# A nanobody against a Klebsiella FimD/PapC C-terminal domain

The binder covers a surface of β-strands and neighbouring loops on a Klebsiella FimD/PapC C-terminal domain-containing protein, where aromatic and aliphatic side chains lie among charged ones. It is a 117-residue nanobody, and both chains are numbered sequentially, without an antibody numbering scheme.

Target: MKISYQARQGYPLLITVTGAAHPLPFGTEVHDASGRTVGYVGQGGQIYARVEQVRGVLTVRAGEQSCRLAYVLSNGQAETLEQLSLRCE

Starting binder: QVQLQESGGGLVQAGGSLRLSCAASGSISSSLRVGWYRQAPGKQRELVAVIFGGIPSAADSVKGRFTISRDNAKNTVYLQMDSLRPEDTAVYYCNAQLLGAGGARYWGQGTQVTVSS

Modelled complex:
Amino acid sequence: MKISYQARQGYPLLITVTGAAHPLPFGTEVHDASGRTVGYVGQGGQIYARVEQVRGVLTVRAGEQSCRLAYVLSNGQAETLEQLSLRCE
Amino acid sequence: QVQLQESGGGLVQAGGSLRLSCAASGSISSSLRVGWYRQAPGKQRELVAVIFGGIPSAADSVKGRFTISRDNAKNTVYLQMDSLRPEDTAVYYCNAQLLGAGGARYWGQGTQVTVSS
Repeated sequence: MKISYQARQGYPLLITVTGAAHPLPFGTEVHDASGRTVGYVGQGGQIYARVEQVRGVLTVRAGEQSCRLAYVLSNGQAETLEQLSLRCE
Repeated sequence: QVQLQESGGGLVQAGGSLRLSCAASGSISSSLRVGWYRQAPGKQRELVAVIFGGIPSAADSVKGRFTISRDNAKNTVYLQMDSLRPEDTAVYYCNAQLLGAGGARYWGQGTQVTVSS
């Protein structure tokens, strides 16, 4: 049986993280405010995520370190990669 | 339900190359994160490479040697493994995860890669 997924409209993000006390480990999951996994820590500590809102907060937990990343999309164009630089708070 | 089938594993001498394939049933969407994990005997499974939204990433331990790529027309994700070392010996698993609501994860059965010295 083949299953076709209807892709939800969303905003792919590439996030450069600043202010983290330690480098975020490759593969660490990134969660939205609802606790859903929406992204991950990739190469060079950058975060790749797909969000459904033009503003929000993402959380990354790596051991005892926790990062809150508040974002507001400037472009807001669905399915267009938006690059952000966000401070780990 | 997404079904994943790995292929391309085998025995290779150190310094050699292999290309692993992960064929998926159904369309690979921009919401689908696809990764390659490996697990050596007695070790925890580790993520070695991942592709999401067309953007590839590799773990530091394999960066410069392993390259993940996606061919959407063939519904297939590849892991090109170059300059193989004996420590790369493991079962390699393809994993797909729909990010966002639902959050479903799918695993392949694994393909053995053995690198002889």

All structures and shifts in binding are computed, and none is confirmed by measurement. Each candidate makes changes to the baseline, the best binder so far.

## S57T

Carrying S57T, the binder is predicted to bind far worse than the baseline. In CDR2, S57 rests against target F26, G42 and Q43 and hydrogen-bonds to the Q43 backbone. With threonine, no reliable pose emerges, perhaps because a branch so near the backbone fits poorly. The baseline stays.

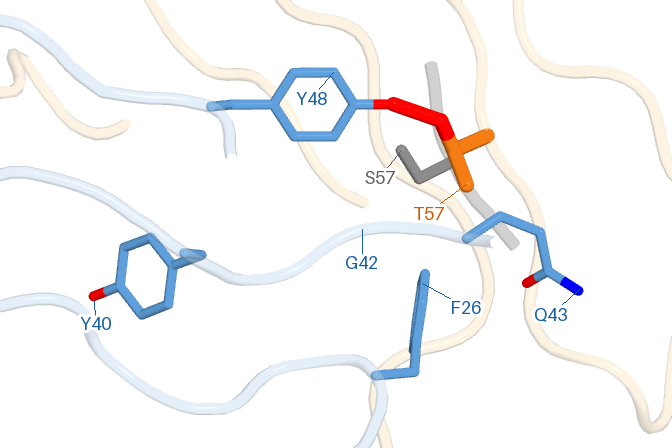
S57T near target F26, G42 and Q43, with the old side chain gray, the new one orange and target residues blue. These views use one predicted model apiece and draw its polar contacts as dashes; only those that persist from model to model count as bonds in the text.

## S30D, F52L and Y106P

The S30D, F52L and Y106P variant does essentially nothing to predicted binding and is set aside. D30 in CDR1 loses serine's hydrogen bonds to target R50 and E79, and P106 in CDR3 loses tyrosine's bond to target Y5. The smaller L52 in CDR2 keeps target Y40 and Y48 but releases A49 and R50. The lost contacts seem dispensable here.

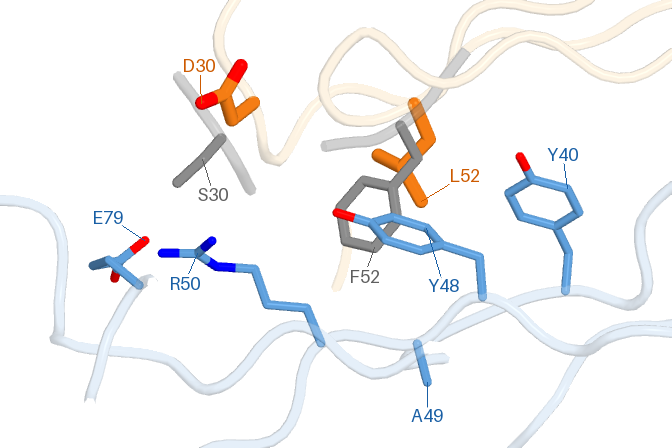
F52L and S30D with target Y40, Y48, R50 and E79.

## S57Y and L99I

Grafting S57Y and L99I onto the baseline greatly loosens its predicted grip. The contacts of S57, and of CDR3's L99 with target V38, give way to an uncertain pose. Tyrosine may crowd the serine's site, though isoleucine could contribute. Neither is kept.

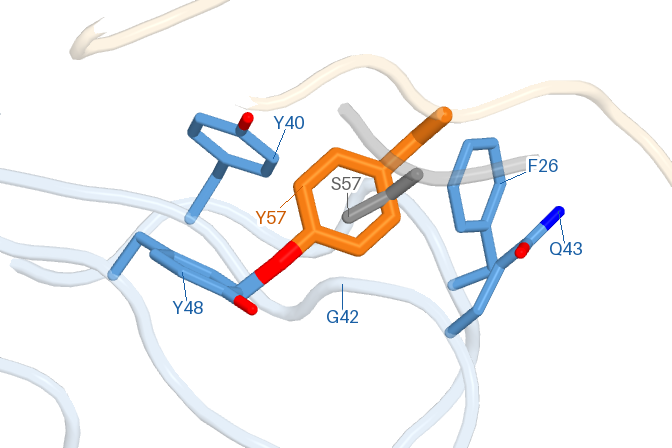
S57Y near target F26, Q43 and Y48.

## A58E and R105S

Owing to A58E and R105S, the modelled complex weakens, and the baseline stays. A58 in CDR2 bonds through its backbone to target Q43, while R105 in CDR3 forms a salt bridge with target E29. The variant has no dependable pose. Serine cannot supply that charge pairing, a plausible but unisolated cause.

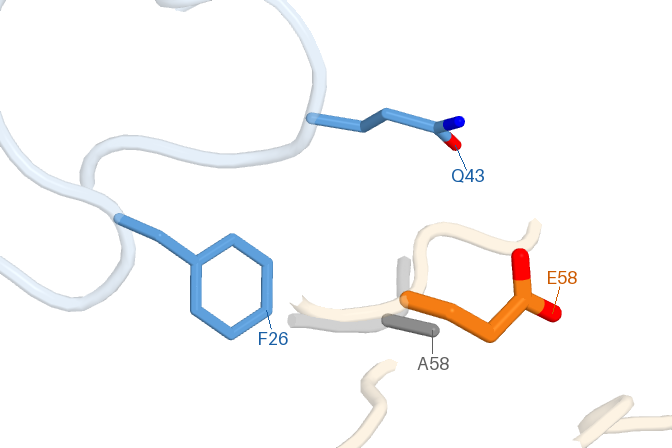
A58E beside target F26 and Q43.

## A58V and Q97H

I'd call A58V with Q97H a predicted winner, and both enter the baseline. V58 keeps the backbone bond to target Q43. In CDR3, Q97 only grazes target E29 and T37, whereas the H97 ring settles against T37. That closer fit may outweigh framework K63 losing contact with target Q43.

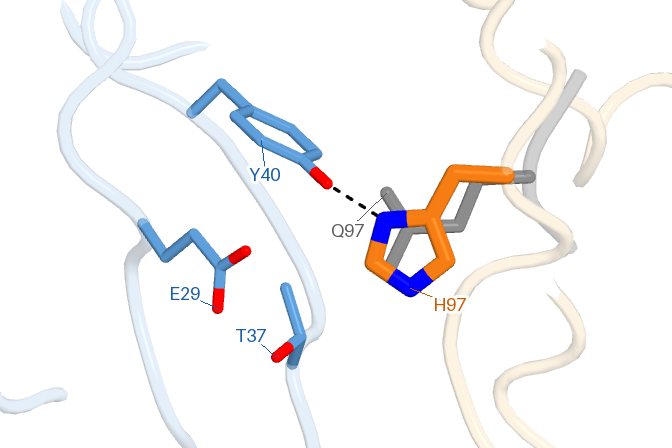
Q97H with target E29, T37 and Y40.

## V58Y, G100T and R105K

Carrying V58Y, G100T and R105K, the binder is expected to bind worse, so none is kept. Y58 preserves the backbone bond to target Q43, and K105 the salt bridge to target E29. CDR3's G100 has a backbone bond to target T37, but T100 merely brushes target R8, R50 and E52, suggesting a shifted loop. Binder K63 regains contact with target Q43 as S57 stops resting against it.

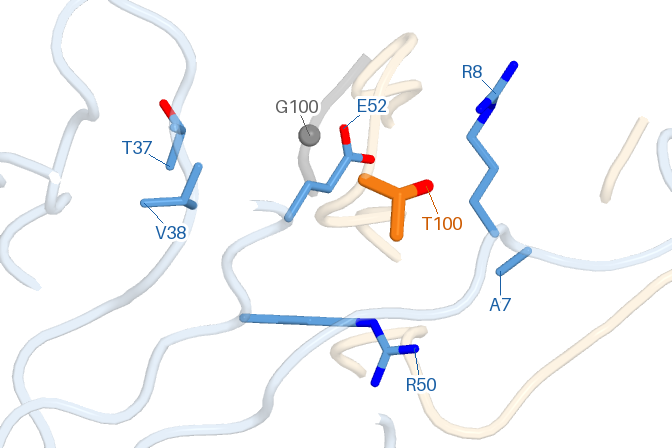
G100T among target R8, T37, R50 and E52.

## R33F, S57D and R105K

The R33F, S57D and R105K variant leaves predicted binding about level and is set aside. In CDR1, F33 adds target Y48 to arginine's contact with Y40. D57 keeps the bond to the target Q43 backbone and gains one to Y48, so this short polar side chain apparently fits. K105 still pairs with target E29. The added contacts bring no net benefit.

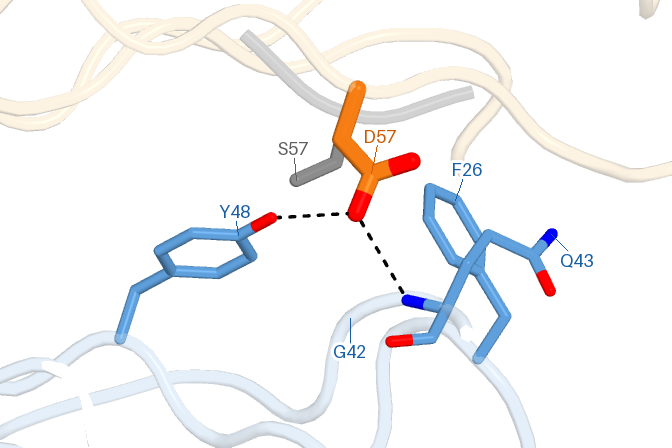
S57D with target F26, Q43 and Y48.

## R33G

Grafting R33G onto the baseline loosens its predicted grip, so arginine stays. R33 lies against target Y40, while glycine makes no lasting contact. This lone change suggests that covering the aromatic ring matters, although added backbone flexibility could also cost something.

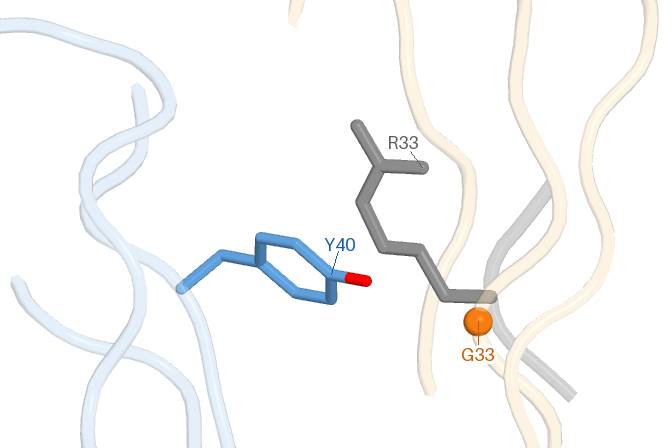
R33G beside target Y40.

## G53L, S57G and G103N

Owing to G53L, S57G and G103N, the modelled complex strengthens, and all are carried forward. In CDR2, G53 only skims target Y48, while L53 makes hydrophobic contact with target P12. G57 gives up serine's hydrogen bond and lies lightly by target F26 and Q43. In CDR3, N103 brushes target R36 and T37, where glycine had no stable contact. New nonpolar burial may help, but the credit cannot be divided.

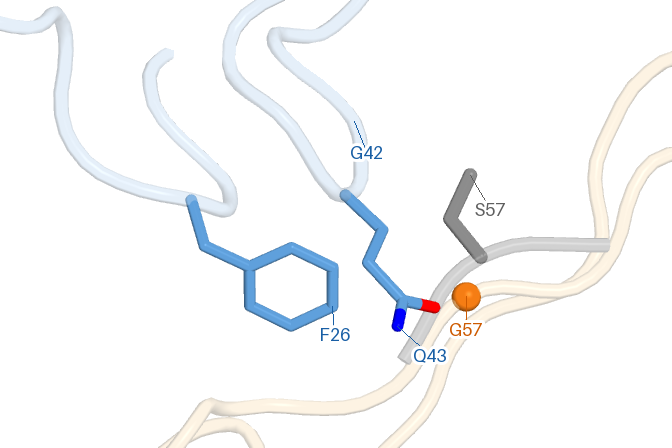
S57G near target F26, G42 and Q43.

## G57F and L99E

I'd call G57F with L99E a heavy loser for predicted binding, and the baseline stays. No reliable pose emerges. Phenylalanine puts a ring where glycine just clears target F26 and Q43, and glutamate puts a charge where leucine lies against target T37, V38 and Y40. Either could be disruptive.

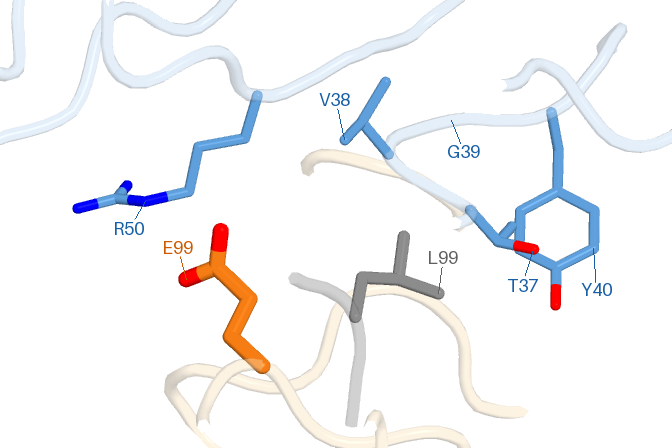
L99E laid onto the earlier design's pose, near target T37, V38 and Y40.

## L99W and N103Q

Carrying L99W and N103Q, the binder is predicted to bind worse, and both are dropped. W99 bonds to the target T37 backbone and leans on R50, but loses leucine's close fit with T37, V38 and Y40. Q103 grazes target R36 and T37 just as asparagine does, so the bulky indole is the likelier cause.

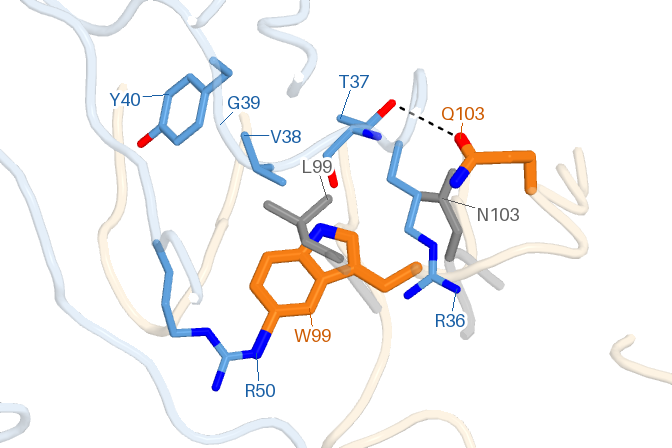
L99W and N103Q with target R36, T37, V38, Y40 and R50.

## I55L

The I55L variant improves predicted binding and becomes the baseline. In CDR2, I55 contacts target Y48, while L55 also reaches L14 and L81. Nearby, binder L53 meets target A49, and the P56 backbone bonds to target Y48. These isomers differ only in branching, so the gain probably reflects a better shape match to the hydrophobic patch.

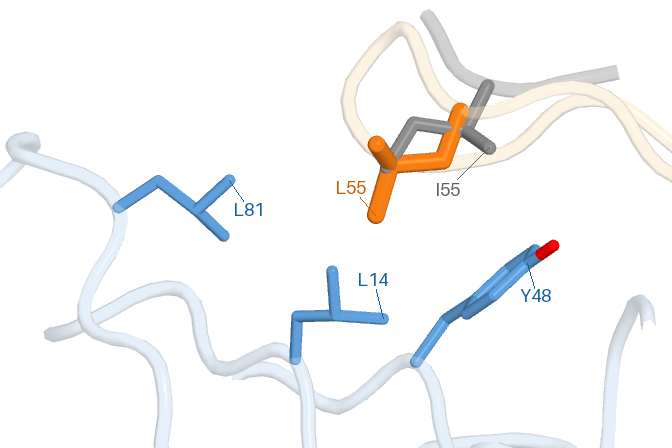
I55L with target L14, Y48 and L81.

## S31M, V58I and G100R

Grafting S31M, V58I and G100R onto the baseline sharply loosens its predicted grip, so none is kept. M31 in CDR1 trades a hydrogen bond to target R50 for simple contact, and I58 keeps the backbone bond to target Q43. Where G100 skims target R36 and T37, R100 pairs with E52 but brings positive charge near R50. Binder L53 loses target A49, and L55 loses target L14 and L81. Repulsion and poorer burial may both count.

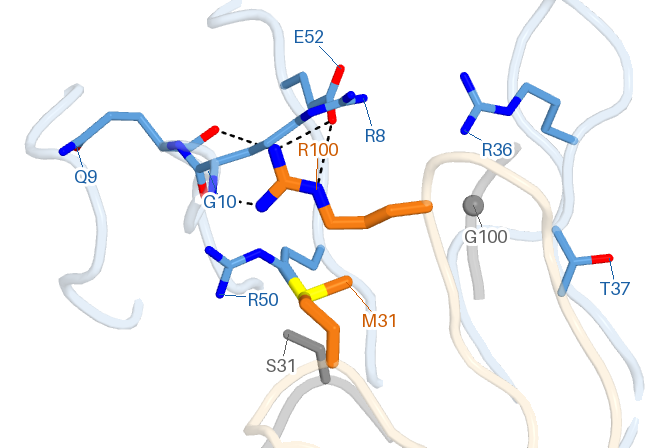
G100R and S31M with target R36, T37, R50 and E52.

## R33L and V58Y

Owing to R33L and V58Y, the modelled complex strengthens, and both join the baseline. L33 covers target Y40 without arginine's charge, and Y58 keeps the backbone bond to target Q43. Binder V50, F52 and L53 gain target Y48, P12 and L81 respectively, while L53, L55 and L99 lose target A49, L81 and T37. V58Y also appears in an earlier losing candidate, so its own worth is unclear.

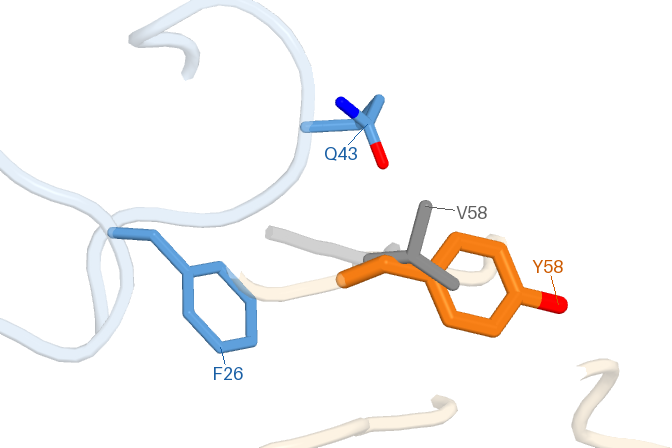
V58Y beside target F26 and Q43.

## G57K

I'd call G57K a heavy loser for predicted binding, and glycine stays. G57 sits lightly against target F26, Q43 and Y48, while the lysine variant finds no trustworthy pose. The site probably cannot house a long, charged side chain.

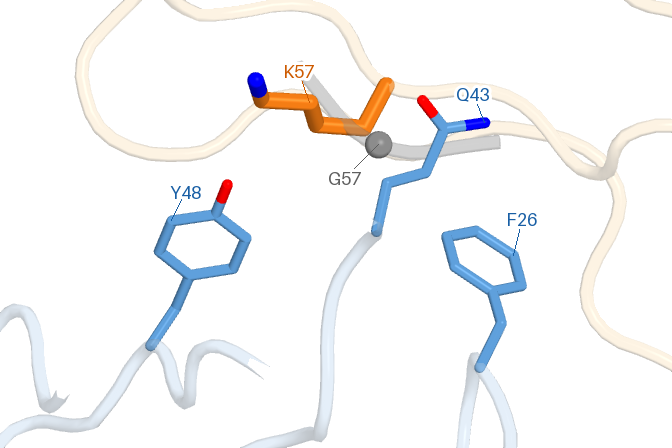
G57K near target F26, Q43 and Y48.

## G100V, A101G and R105K

Carrying G100V, A101G and R105K, the binder is predicted to bind like the baseline, which stays. V100 turns glycine's glancing contacts into firmer ones with target Q9, R50 and E52. G101 in CDR3 retains alanine's backbone bond to target E52. K105 keeps the salt bridge to target E29 but loses the bond to T37, and binder L53 leaves target L81. Gains and losses may cancel.

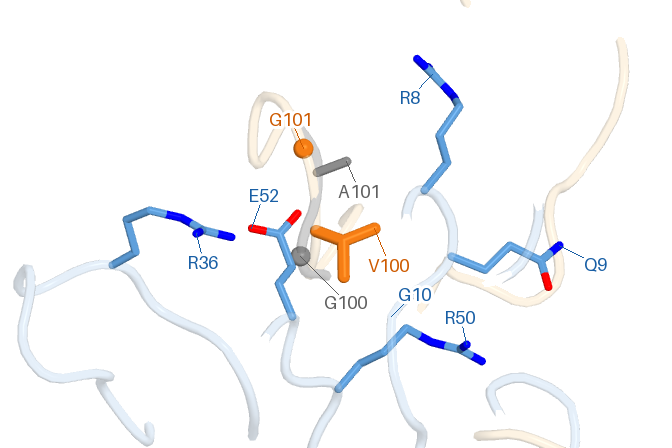
G100V and A101G with target Q9, R50 and E52.

## L33D and G57Y

The L33D and G57Y variant greatly reduces predicted binding and is dropped. Its pose is unreliable. Aspartate replaces the nonpolar cover on target Y40 with a charge, and tyrosine probably crowds glycine's place by target F26, Q43 and Y48. Their effects cannot be separated.

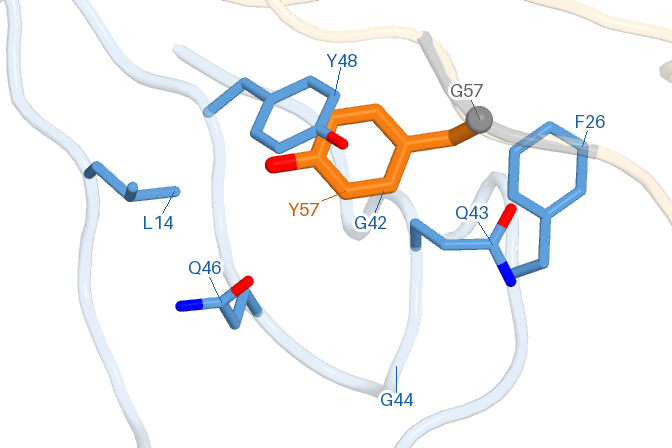
G57Y laid onto the earlier design's pose, near target F26, Q43 and Y48.

## G26A, P56T and A101G

Grafting G26A, P56T and A101G onto the baseline improves its predicted grip, and all are kept. Binder position 26 in CDR1 makes no lasting contact either way, while T56 and G101 retain the backbone bonds to target Y48 and E52. Binder L55 regains target L81, and L99 leaves target G39 and Y40. These contacts do not clearly explain the gain.

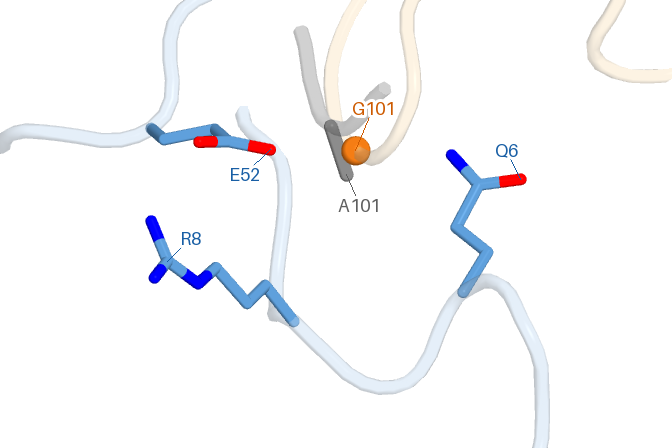
A101G with target Q6, R8 and E52.

## L33W, Y58V and L99Q

Owing to L33W, Y58V and L99Q, the modelled complex weakens greatly, and the baseline stays. W33 adds target G39 to Y40, and V58 keeps the backbone bond to target Q43. Q99 hydrogen-bonds to target V38 and R50 but gives up leucine's nonpolar contact with V38 and A49. Binder H97, G101 and K63 lose their contacts with target Y40, E52 and Q43 respectively. The new polar bonds apparently fail to compensate.

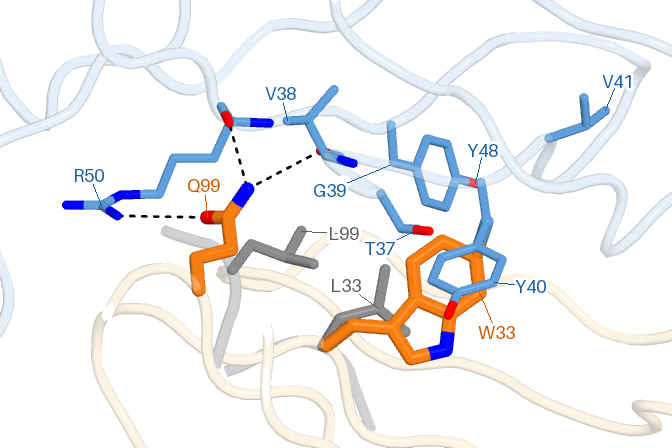
L99Q and L33W with target V38, G39, Y40 and R50.

## The final design

The best design is the G26A, P56T and A101G candidate, which also carries R33L, G53L, I55L, S57G, A58Y, Q97H and G103N relative to the start. It is predicted to bind far better than the starting binder, with a confidently modelled interface.

Final binder: QVQLQESGGGLVQAGGSLRLSCAASASISSSLLVGWYRQAPGKQRELVAVIFLGLTGYADSVKGRFTISRDNAKNTVYLQMDSLRPEDTAVYYCNAHLLGGGNARYWGQGTQVTVSS

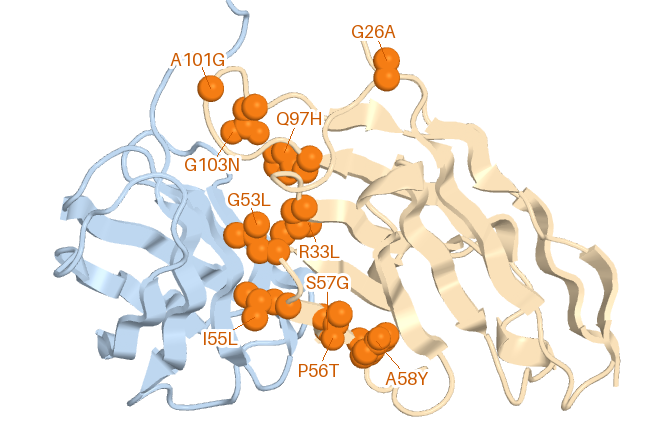
The final complex, with the target pale blue, the binder pale orange and side chains that differ from the start as orange spheres.

## What this target wants

The predictions favor hydrophobic cover from CDR2. Binder V50, F52, L53 and L55 spread over target P12, L14, F26, Y48, A49 and L81, with L47 and A59 also on F26. Leucine at binder position 55 is the one improvement isolated by a single change. Positions 56 and 58 anchor the loop through backbone bonds to target Y48 and Q43, which survive side-chain changes.

At binder position 57, they favor glycine, with serine and aspartate tolerated. Every candidate with threonine, lysine or an aromatic there loses its reliable pose. Position 33 appears to need a side chain covering target Y40, such as leucine, and glycine falls short.

In CDR3, the models favor H97 against target T37 and Y40, L99 against target V38, A49 and R50, a backbone bond from position 101 to target E52, and a positive residue at 105 facing target E29. Every replacement of L99 occurs in a losing candidate, though never alone. The predictions also caution against positive charge at position 100, near target R50, and against trading hydrophobic fit for extra hydrogen bonds.